# Substitutions in a minibinder against Ambispora 8054_t:CDS:1

The target was 8054_t:CDS:1 from Ambispora, possibly a single domain of that protein, and the binder was a 72-residue minibinder.

Target sequence: MTVHTILLIQKTNSRSTRTWFDYSTVALATEAIIAMHEARLTEQYPNLSHINYSVDQLLSFIDEHQEFHALVYDQNLKAYMPRDRNWVKEKVVGHLRRNLQQQNSMELDQPTKEKL

Starting binder sequence: MEILEEIETPNVKVKFGKDYVLFEYKNGEGFVVDEFMVRILKNLFKKFKKDENIPELLFSIFRGYEEWLKKR

Folding the sequences together gives this model.
């Protein structure tokens, strides 16, 4: 188990909206969070040929959830450490910054390219 | 309370029931887990390799969740 990441989400105040996912790495968890945001945008705007969004819109997607946090395995402690919403946001932003450096695409939201 | 499966290390014992999970330390402390965490723990129990310290891993997950609940 390298950096096993358990994502814990509650969409609304209702406990029936609680769900969880697990990923073998933090990077895979961040990719899944971004995919959740993009899937929601595709659902909201089904007639657009492509979707643009800012980092602020992605962070707002996370903040729209009542609960959004993770339990992350720490190999040194051999234990799962709770990571709050702000930690999750920082990992998602860092992932986008790395993707922008690897992908020369104007469609990755110009306002966020230099601010990451 | 019916125990269907039990695993342990020197420090902690995990008891699986039909609709619950119980953690017991050697010092007599015990913890019963809520329904949401029961589903998580039972699913992850199936995924962990047997060469891992499974009872302590499951307990660590539970404690991390409980710590988060206190802060919300």
């Amino acid at each position: 188990m390298t950096v096993h990441t358990i994502l814990l989400i509650q969409k609304t105040n209702s406990r029936s909206t609680r769900t969880w996912f697990d990923y073998s790495t933090v990077a895979l968890a961040t990719e899944a969070i971004i995919a959740m945001h993009e899937a929601r945008l595709t659902e909201q705007y089904p007639n657009l040929s492509h979707i643009n969004y800012s980092v602020d819109q992605l962070l707002s997607f996370i903040d729209e959830h009542q609960e959004f946090h993770a339990l992350v395995y720490d190999q040194n402690l051999k234990a799962y450490m709770p990571r709050d919403r702000n930690w999750v946001k920082e990992k998602v932003v860092g992932h986008l910054r790395r993707n922008l450096q690897q992908q020369n695409s104007m469609e990755l939201d110009q306002p966020t390219k230099e601010k990451l | 309370m019916e125990i269907l499966e039990e695993i342990e290390t020197p420090n902690v014992k995990v008891k699986f029931g039909k609709d619950y999970v119980l953690f017991e330390y050697k010092n007599g402390e015990g913890f019963v887990v809520d329904e949401f965490m029961v589903r998580i723990l039972k699913n992850l129990f199936k995924k962990f390799k047997k060469d891992e310290n499974i009872p302590e891993l499951l307990f660590s997950i539970f404690r991390g969740y409980e710590e988060w609940l206190k802060k919300r």

All structures and binding effects described here were predicted by computation, and none was measured.

The site lay mostly on the target's strands, where two binder helices met it. In helix 1, binder Phe36, Ile40, Asn43 and Leu44 gathered around target Trp20, while binder Lys47 formed a salt bridge with target Asp22. Helix 2 ran past target Tyr73, Tyr80 and Pro82 toward His69.

Each design was made from, and compared with, the best binder so far, called the parent. Substitutions always refer to the binder.

## Design 1: Leu44Lys

Leu44Lys was flagged for a large predicted loss of affinity. In the parent, Leu44 nestled against target His4, Ile6, Trp20 and Asp22, but the variant could not be placed reliably on the target. Lysine probably paid a high price for bringing a charge against the nonpolar Ile6 and Trp20. The starting binder remained the parent.

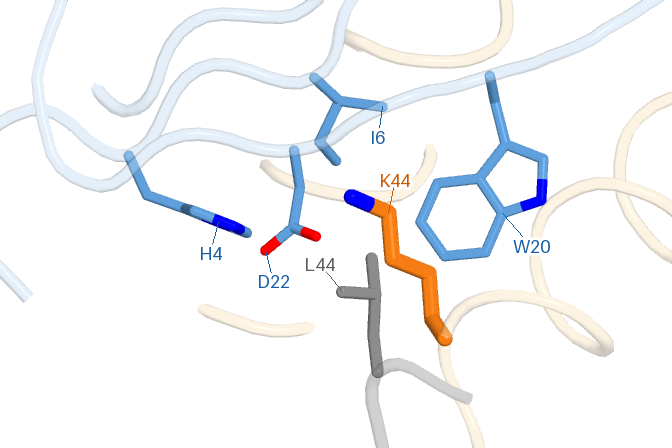
Leu44Lys laid onto the parent's pose near target His4, Ile6, Trp20 and Asp22, with the old side chain gray, the new one orange and target residues blue. Dashes in these pictures mark polar contacts in a single prediction; the description keeps to bonds found in a majority of the models.

## Design 2: Ile40Val and Lys47Val

Ile40Val with Lys47Val was computed to be highly unfavorable for binding. In helix 1, Ile40 had rested on target Trp20 and Lys47 had paired with target Asp22. No dependable binding mode emerged for the variant, which was dropped. Valine shortened one nonpolar side chain and removed the other's charge, and either change could have contributed.

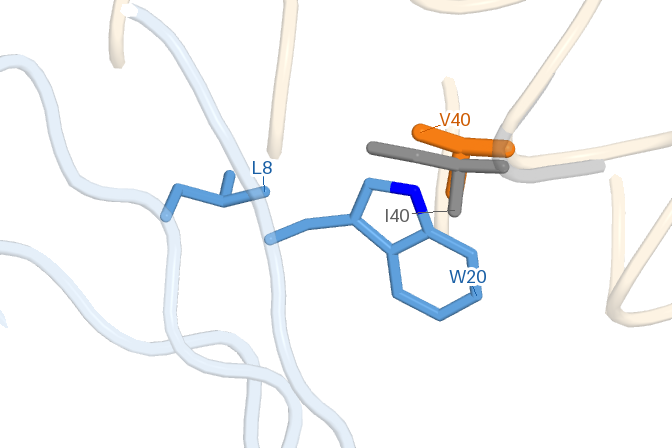
Ile40Val beside target Leu8 and Trp20.

## Design 3: Ser60Phe

The Ser60Phe mutant was classified as strongly affinity-reducing in the prediction. Ser60, in helix 2, had touched target Ala79 and hydrogen-bonded to the backbone of target Tyr80. Phenylalanine has no hydroxyl for that bond and may have been too bulky so near the strand. It yielded no convincing complex, and serine stayed.

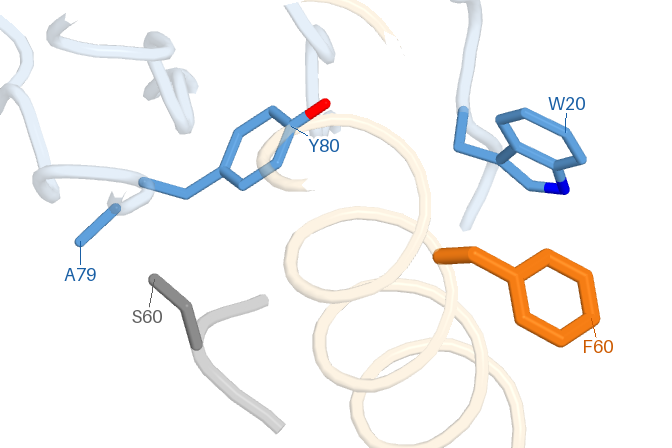
Ser60Phe laid onto the parent's pose near target Trp20, Ala79 and Tyr80.

## Design 4: Gly64Ala

The Gly64Ala variant was predicted to engage the target more strongly than the parent did. Gly64, in helix 2, had only grazed target Leu71 and Pro82, whereas alanine settled against target Tyr80 and Met81. Binder Lys47 also gained packing against target Asp22. The methyl group probably filled a small gap, and alanine's greater preference for helices may have helped. This design became the parent.

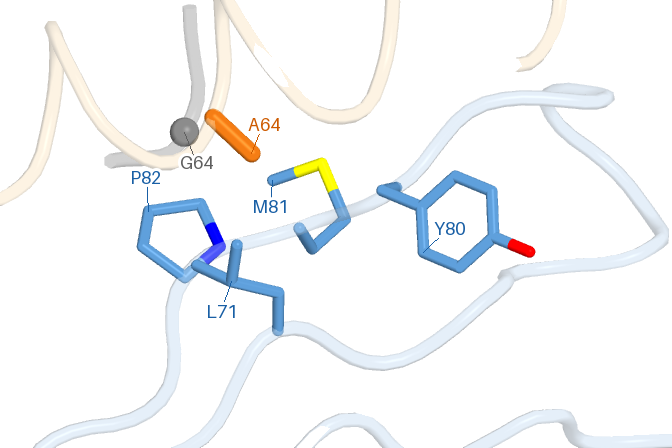
Gly64Ala among target Leu71, Tyr80, Met81 and Pro82.

## Design 5: Leu44Asn and Ile61Trp

Leu44Asn with Ile61Trp drew a flag for a steep fall in predicted affinity. Leu44 in helix 1 and Ile61 in helix 2 had both contacted target Ile6, with Ile61 also meeting target Tyr80. The variant's placement was uncertain, and it was discarded. A polar amide at 44, an oversized ring at 61, or both could have disrupted this shared nonpolar patch.

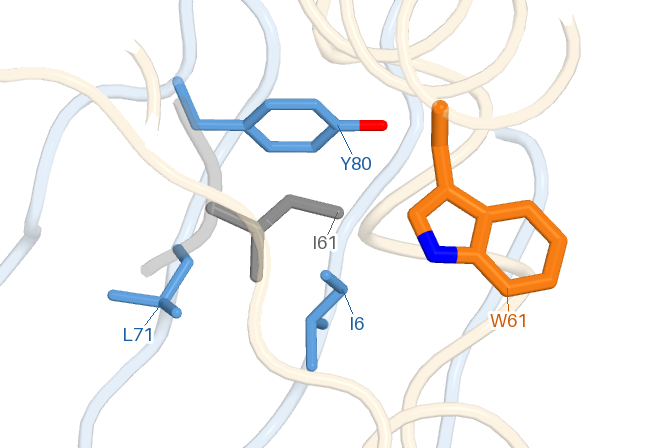
Ile61Trp laid onto the parent's pose near target Ile6, Leu71 and Tyr80.

## Design 6: Tyr65Arg

Against this target, Tyr65Arg was modelled as very unfavorable. In the parent's helix 2, Tyr65 leaned on target Leu8. Arginine instead hydrogen-bonded to the backbone of target Tyr80 and touched target Pro82, with the binder in a different pose. These new contacts therefore belonged to another arrangement, which suggested that the aromatic ring had helped hold the original one. Tyrosine was retained.

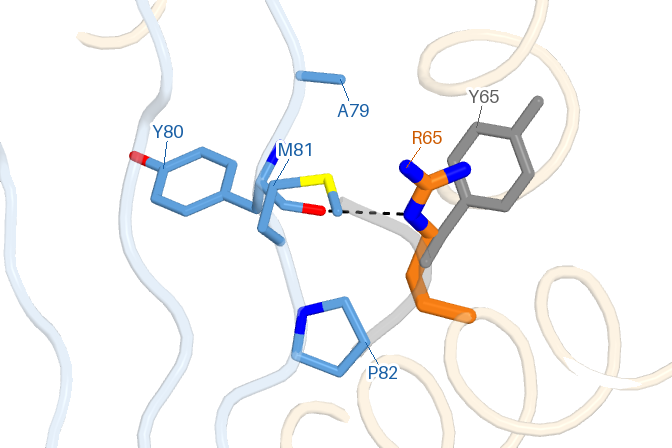
Tyr65Arg, with the parent laid onto the new pose, near target Ala79, Tyr80, Met81 and Pro82.

## Design 7: Lys47Arg

The prediction classed Lys47Arg as roughly affinity-neutral. Arginine preserved the salt bridge from helix 1 to target Asp22 but not lysine's packing there, and binder Leu44 lost its packing against target Ile6, Trp20 and Asp22. Either positive side chain seemed to serve, although the contacts did not explain why the lost packing cost so little. The parent kept lysine.

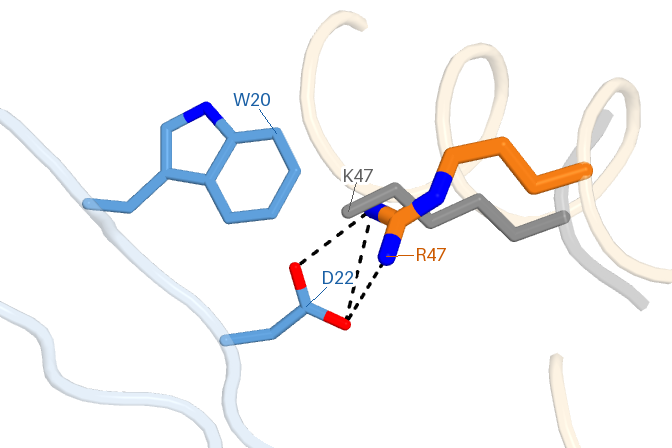
Lys47Arg beside target Trp20 and Asp22.

## Design 8: Ser60Leu and Glu67Met

The variant carrying Ser60Leu and Glu67Met was expected to bind far less strongly than the parent. In helix 2, Ser60 had bonded to the backbone of target Tyr80, and binder Glu67 had lain against target Pro82. No trustworthy pose was found, and neither change was kept. As with Ser60Phe, a larger nonpolar group replaced the hydroxyl, a plausible cause, though Glu67Met could have shared the blame.

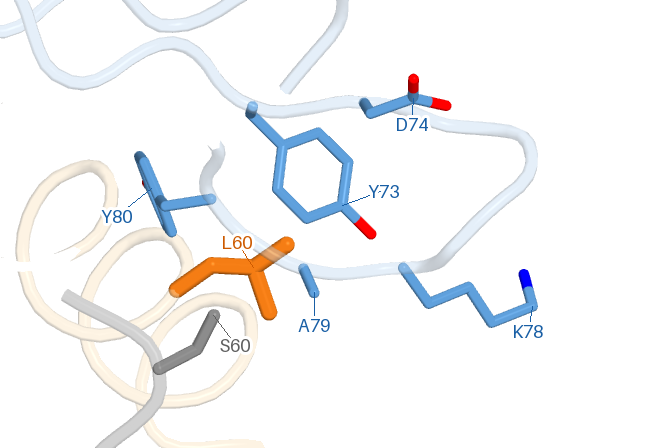
Ser60Leu laid onto the parent's pose near target Tyr73, Asp74, Lys78, Ala79 and Tyr80.

## Design 9: Asn43Arg and Trp68Val

Asn43Arg with Trp68Val was flagged for a predicted affinity loss. In helix 1, arginine contacted target Trp20 as asparagine had. In helix 2, Trp68 had spanned target Glu67 and His69, but valine reached only His69. Binder Leu44 also lost contact with target Asp22. Reduced coverage by valine was a reasonable explanation, though the two substitutions were not separated. The parent stood.

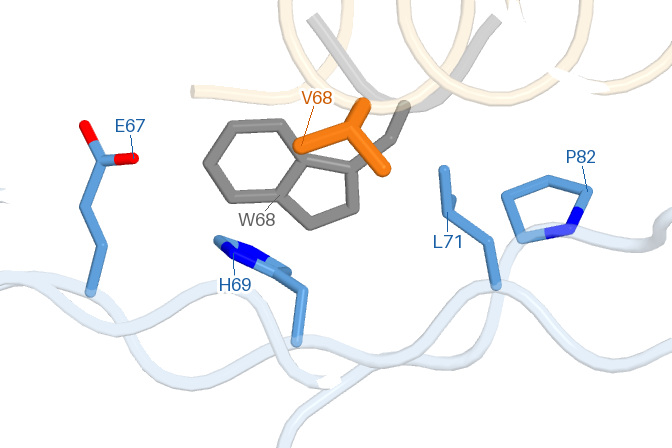
Trp68Val near target Glu67, His69, Leu71 and Pro82.

## Design 10: Asn43Met and Ala64Pro

Pairing Asn43Met with Ala64Pro was strongly unfavorable for predicted binding. Asn43 had touched target Trp20, and Ala64 had fitted against target Tyr80 and Met81. The variant had no well-defined position on the target and was set aside. Proline lacks the backbone amide hydrogen that a helix uses, so it may have distorted helix 2. Methionine's share remained unknown.

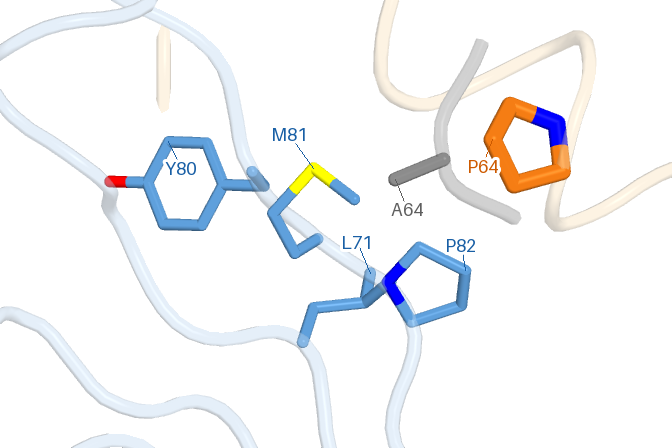
Ala64Pro among target Leu71, Tyr80, Met81 and Pro82.

## Design 11: Phe36Trp and Asp51Glu

The double mutant Phe36Trp and Asp51Glu was classified computationally as affinity-enhancing. Phe36, in helix 1, had packed against target Leu8, Arg18, Thr19 and Trp20. Tryptophan kept Leu8 and Arg18, reached target Ile9 and hydrogen-bonded to the Thr19 backbone. Binder Ile40 also gained contact with target Leu8.

The indole ring offers a broad surface and an NH donor that phenylalanine lacks. Loop position 51 made no lasting target contact with either side chain, so tryptophan was the likelier contributor, though it was not tested alone. Both substitutions entered the new parent.

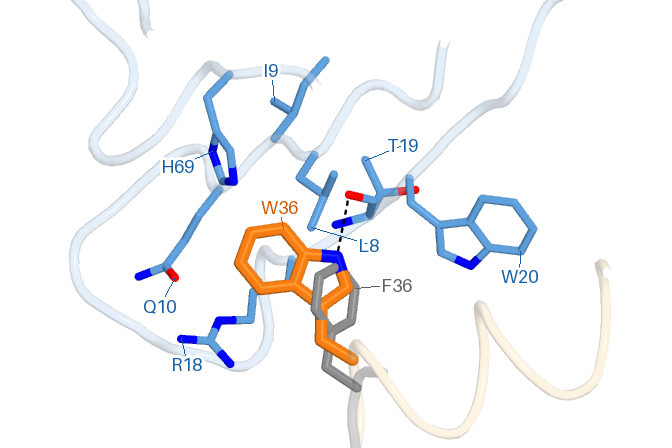
Phe36Trp among target Leu8, Ile9, Gln10, Arg18, Thr19, Trp20 and His69.

## Design 12: Leu44Gln and Ile61Tyr

With Leu44Gln and Ile61Tyr, the binder was predicted to engage the target much more weakly than the parent did. The parent's packing around target Ile6, Trp20 and Tyr80 gave way to an unreliable pose, and the design was dropped. As in design 5, a polar residue at 44 accompanied a large aromatic at 61, suggesting that at least one position needed its compact aliphatic side chain.

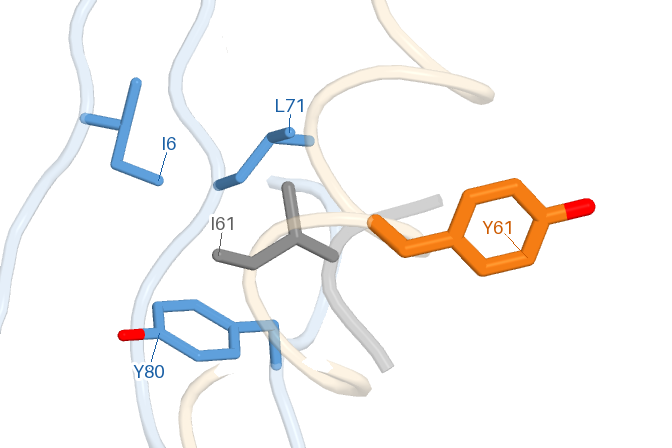
Ile61Tyr laid onto the parent's pose near target Ile6, Leu71 and Tyr80.

## Design 13: Asp34Phe and Glu67Phe

The flag on Asp34Phe with Glu67Phe was a large computed loss of affinity. Binder Asp34, in a loop, had formed a salt bridge with target Arg18, whereas phenylalanine found no stable partner. Binder position 67 contacted target Pro82 before and after.

Binder Glu35 gained a salt bridge to target Arg15, but binder Trp36 lost target Ile9 and its bond to Thr19, and binder Ile40 lost target Leu8. The pair appeared to unsettle helix 1 and was not carried forward.

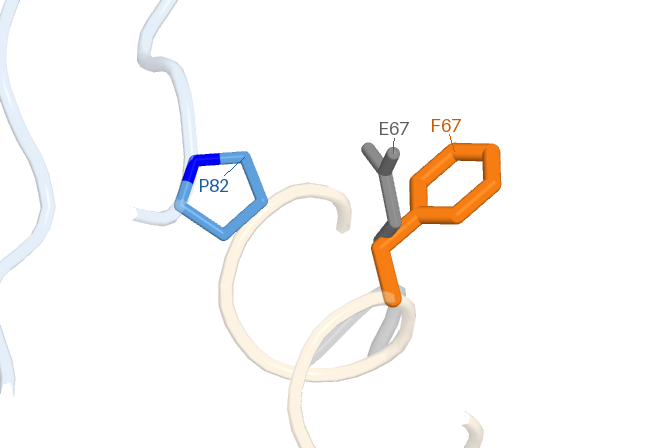
Binder Glu67Phe beside target Pro82.

## Design 14: Arg39Glu and Asn43Gly

Arg39Glu with Asn43Gly was predicted to be favorable for binding. In helix 1, position 39 only brushed target Trp20 with either side chain, and glycine gave up most of Asn43's contact with that ring. Binder Trp36 gained target His69, while three binder-to-target contacts disappeared: Asp34 to Arg18, Phe48 to His4 and Ser60 to Ala79.

The contacts did not readily explain the gain. Charge reversal or a slight resettling of the helix might have contributed. This design became the parent.

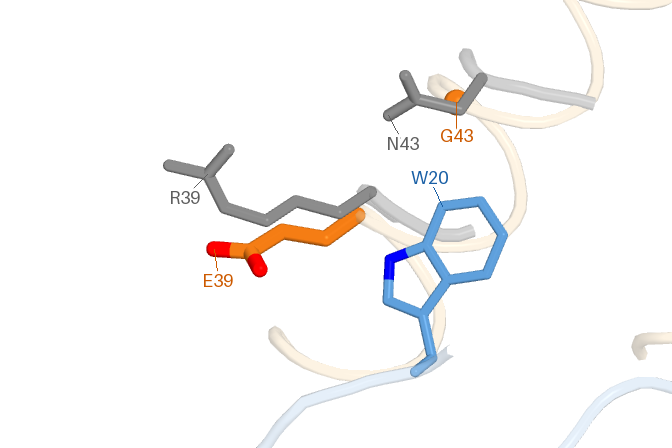
Asn43Gly and Arg39Glu beside target Trp20.

## Design 15: Ile40Val and Phe48Met

Modelling placed Ile40Val with Phe48Met in the affinity-reducing class. Valine kept target Trp20 but no longer reached target Leu8. Farther along helix 1, Phe48 had rested on target Met1, whereas methionine merely skimmed target Tyr80. Both substitutions thinned the nonpolar packing, so either could have mattered, and neither was kept.

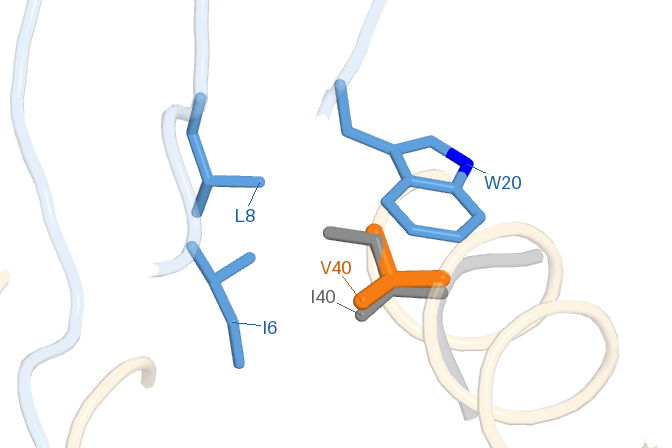
Ile40Val near target Ile6, Leu8 and Trp20.

## Design 16: Glu6Ile and Ile40Val

The variant with Glu6Ile and Ile40Val was computed to engage the target less strongly than the parent did. Binder position 6, in the first strand, had no persistent target contact before or after. Valine again held target Trp20 and lost target Leu8. Every design containing Ile40Val fared worse, suggesting that isoleucine's extra carbon mattered, although that substitution never appeared alone. The parent was unchanged.

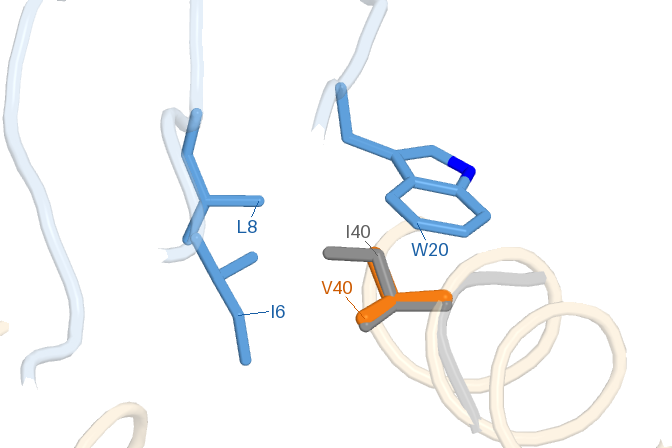
Ile40Val with target Ile6, Leu8 and Trp20.

## The resulting binder

Design 14 was the best overall, carrying Phe36Trp, Arg39Glu, Asn43Gly, Asp51Glu and Gly64Ala. Its predicted binding was far better than the starting binder's, and its interface was modelled with confidence.

Final binder sequence: MEILEEIETPNVKVKFGKDYVLFEYKNGEGFVVDEWMVEILKGLFKKFKKEENIPELLFSIFRAYEEWLKKR

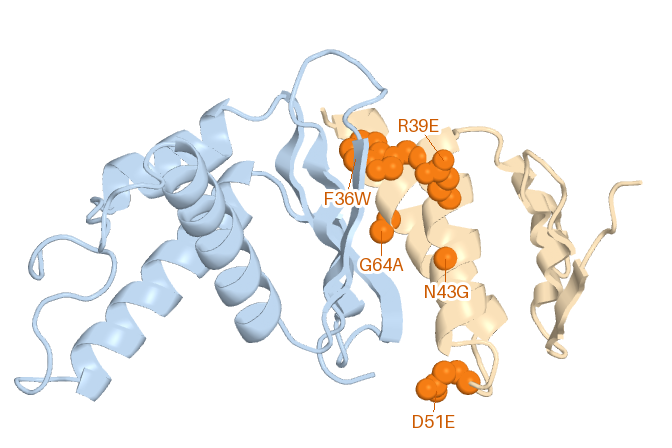
The whole final complex, with the target pale blue, the binder pale orange and side chains that differ from the start as orange spheres.

## What this target wanted from a binder

On helix 1, the predictions favored nonpolar cover for target Ile6, Leu8 and Trp20, supplied by binder Trp36, Ile40 and Leu44, with Trp36 also bonding to the backbone of target Thr19. Lysine or arginine at binder position 47 served to pair with target Asp22, and binder Phe48 covered target Met1. Binder Glu39 and Gly43 were favored as a pair, for unclear reasons.

On helix 2, the predictions favored small residues beside target Tyr80: serine at 60 for its hydrogen bond and alanine at 64 for close packing. Around them, binder Ile61 met target Ile6 and Tyr80, binder Tyr65 met target Leu8, and binder Trp68 spanned target Glu67 and His69. Binder Leu57 and Arg72 also made contacts but were never varied.

The predictions argued most directly against lysine at binder position 44, phenylalanine at 60 and arginine at 65. On the weaker evidence of paired substitutions, they also disfavored polar amides at 44, large aromatics at 61, leucine at 60, proline at 64, valine at 40, 47 or 68, and nonpolar replacements for binder Asp34 or Glu67.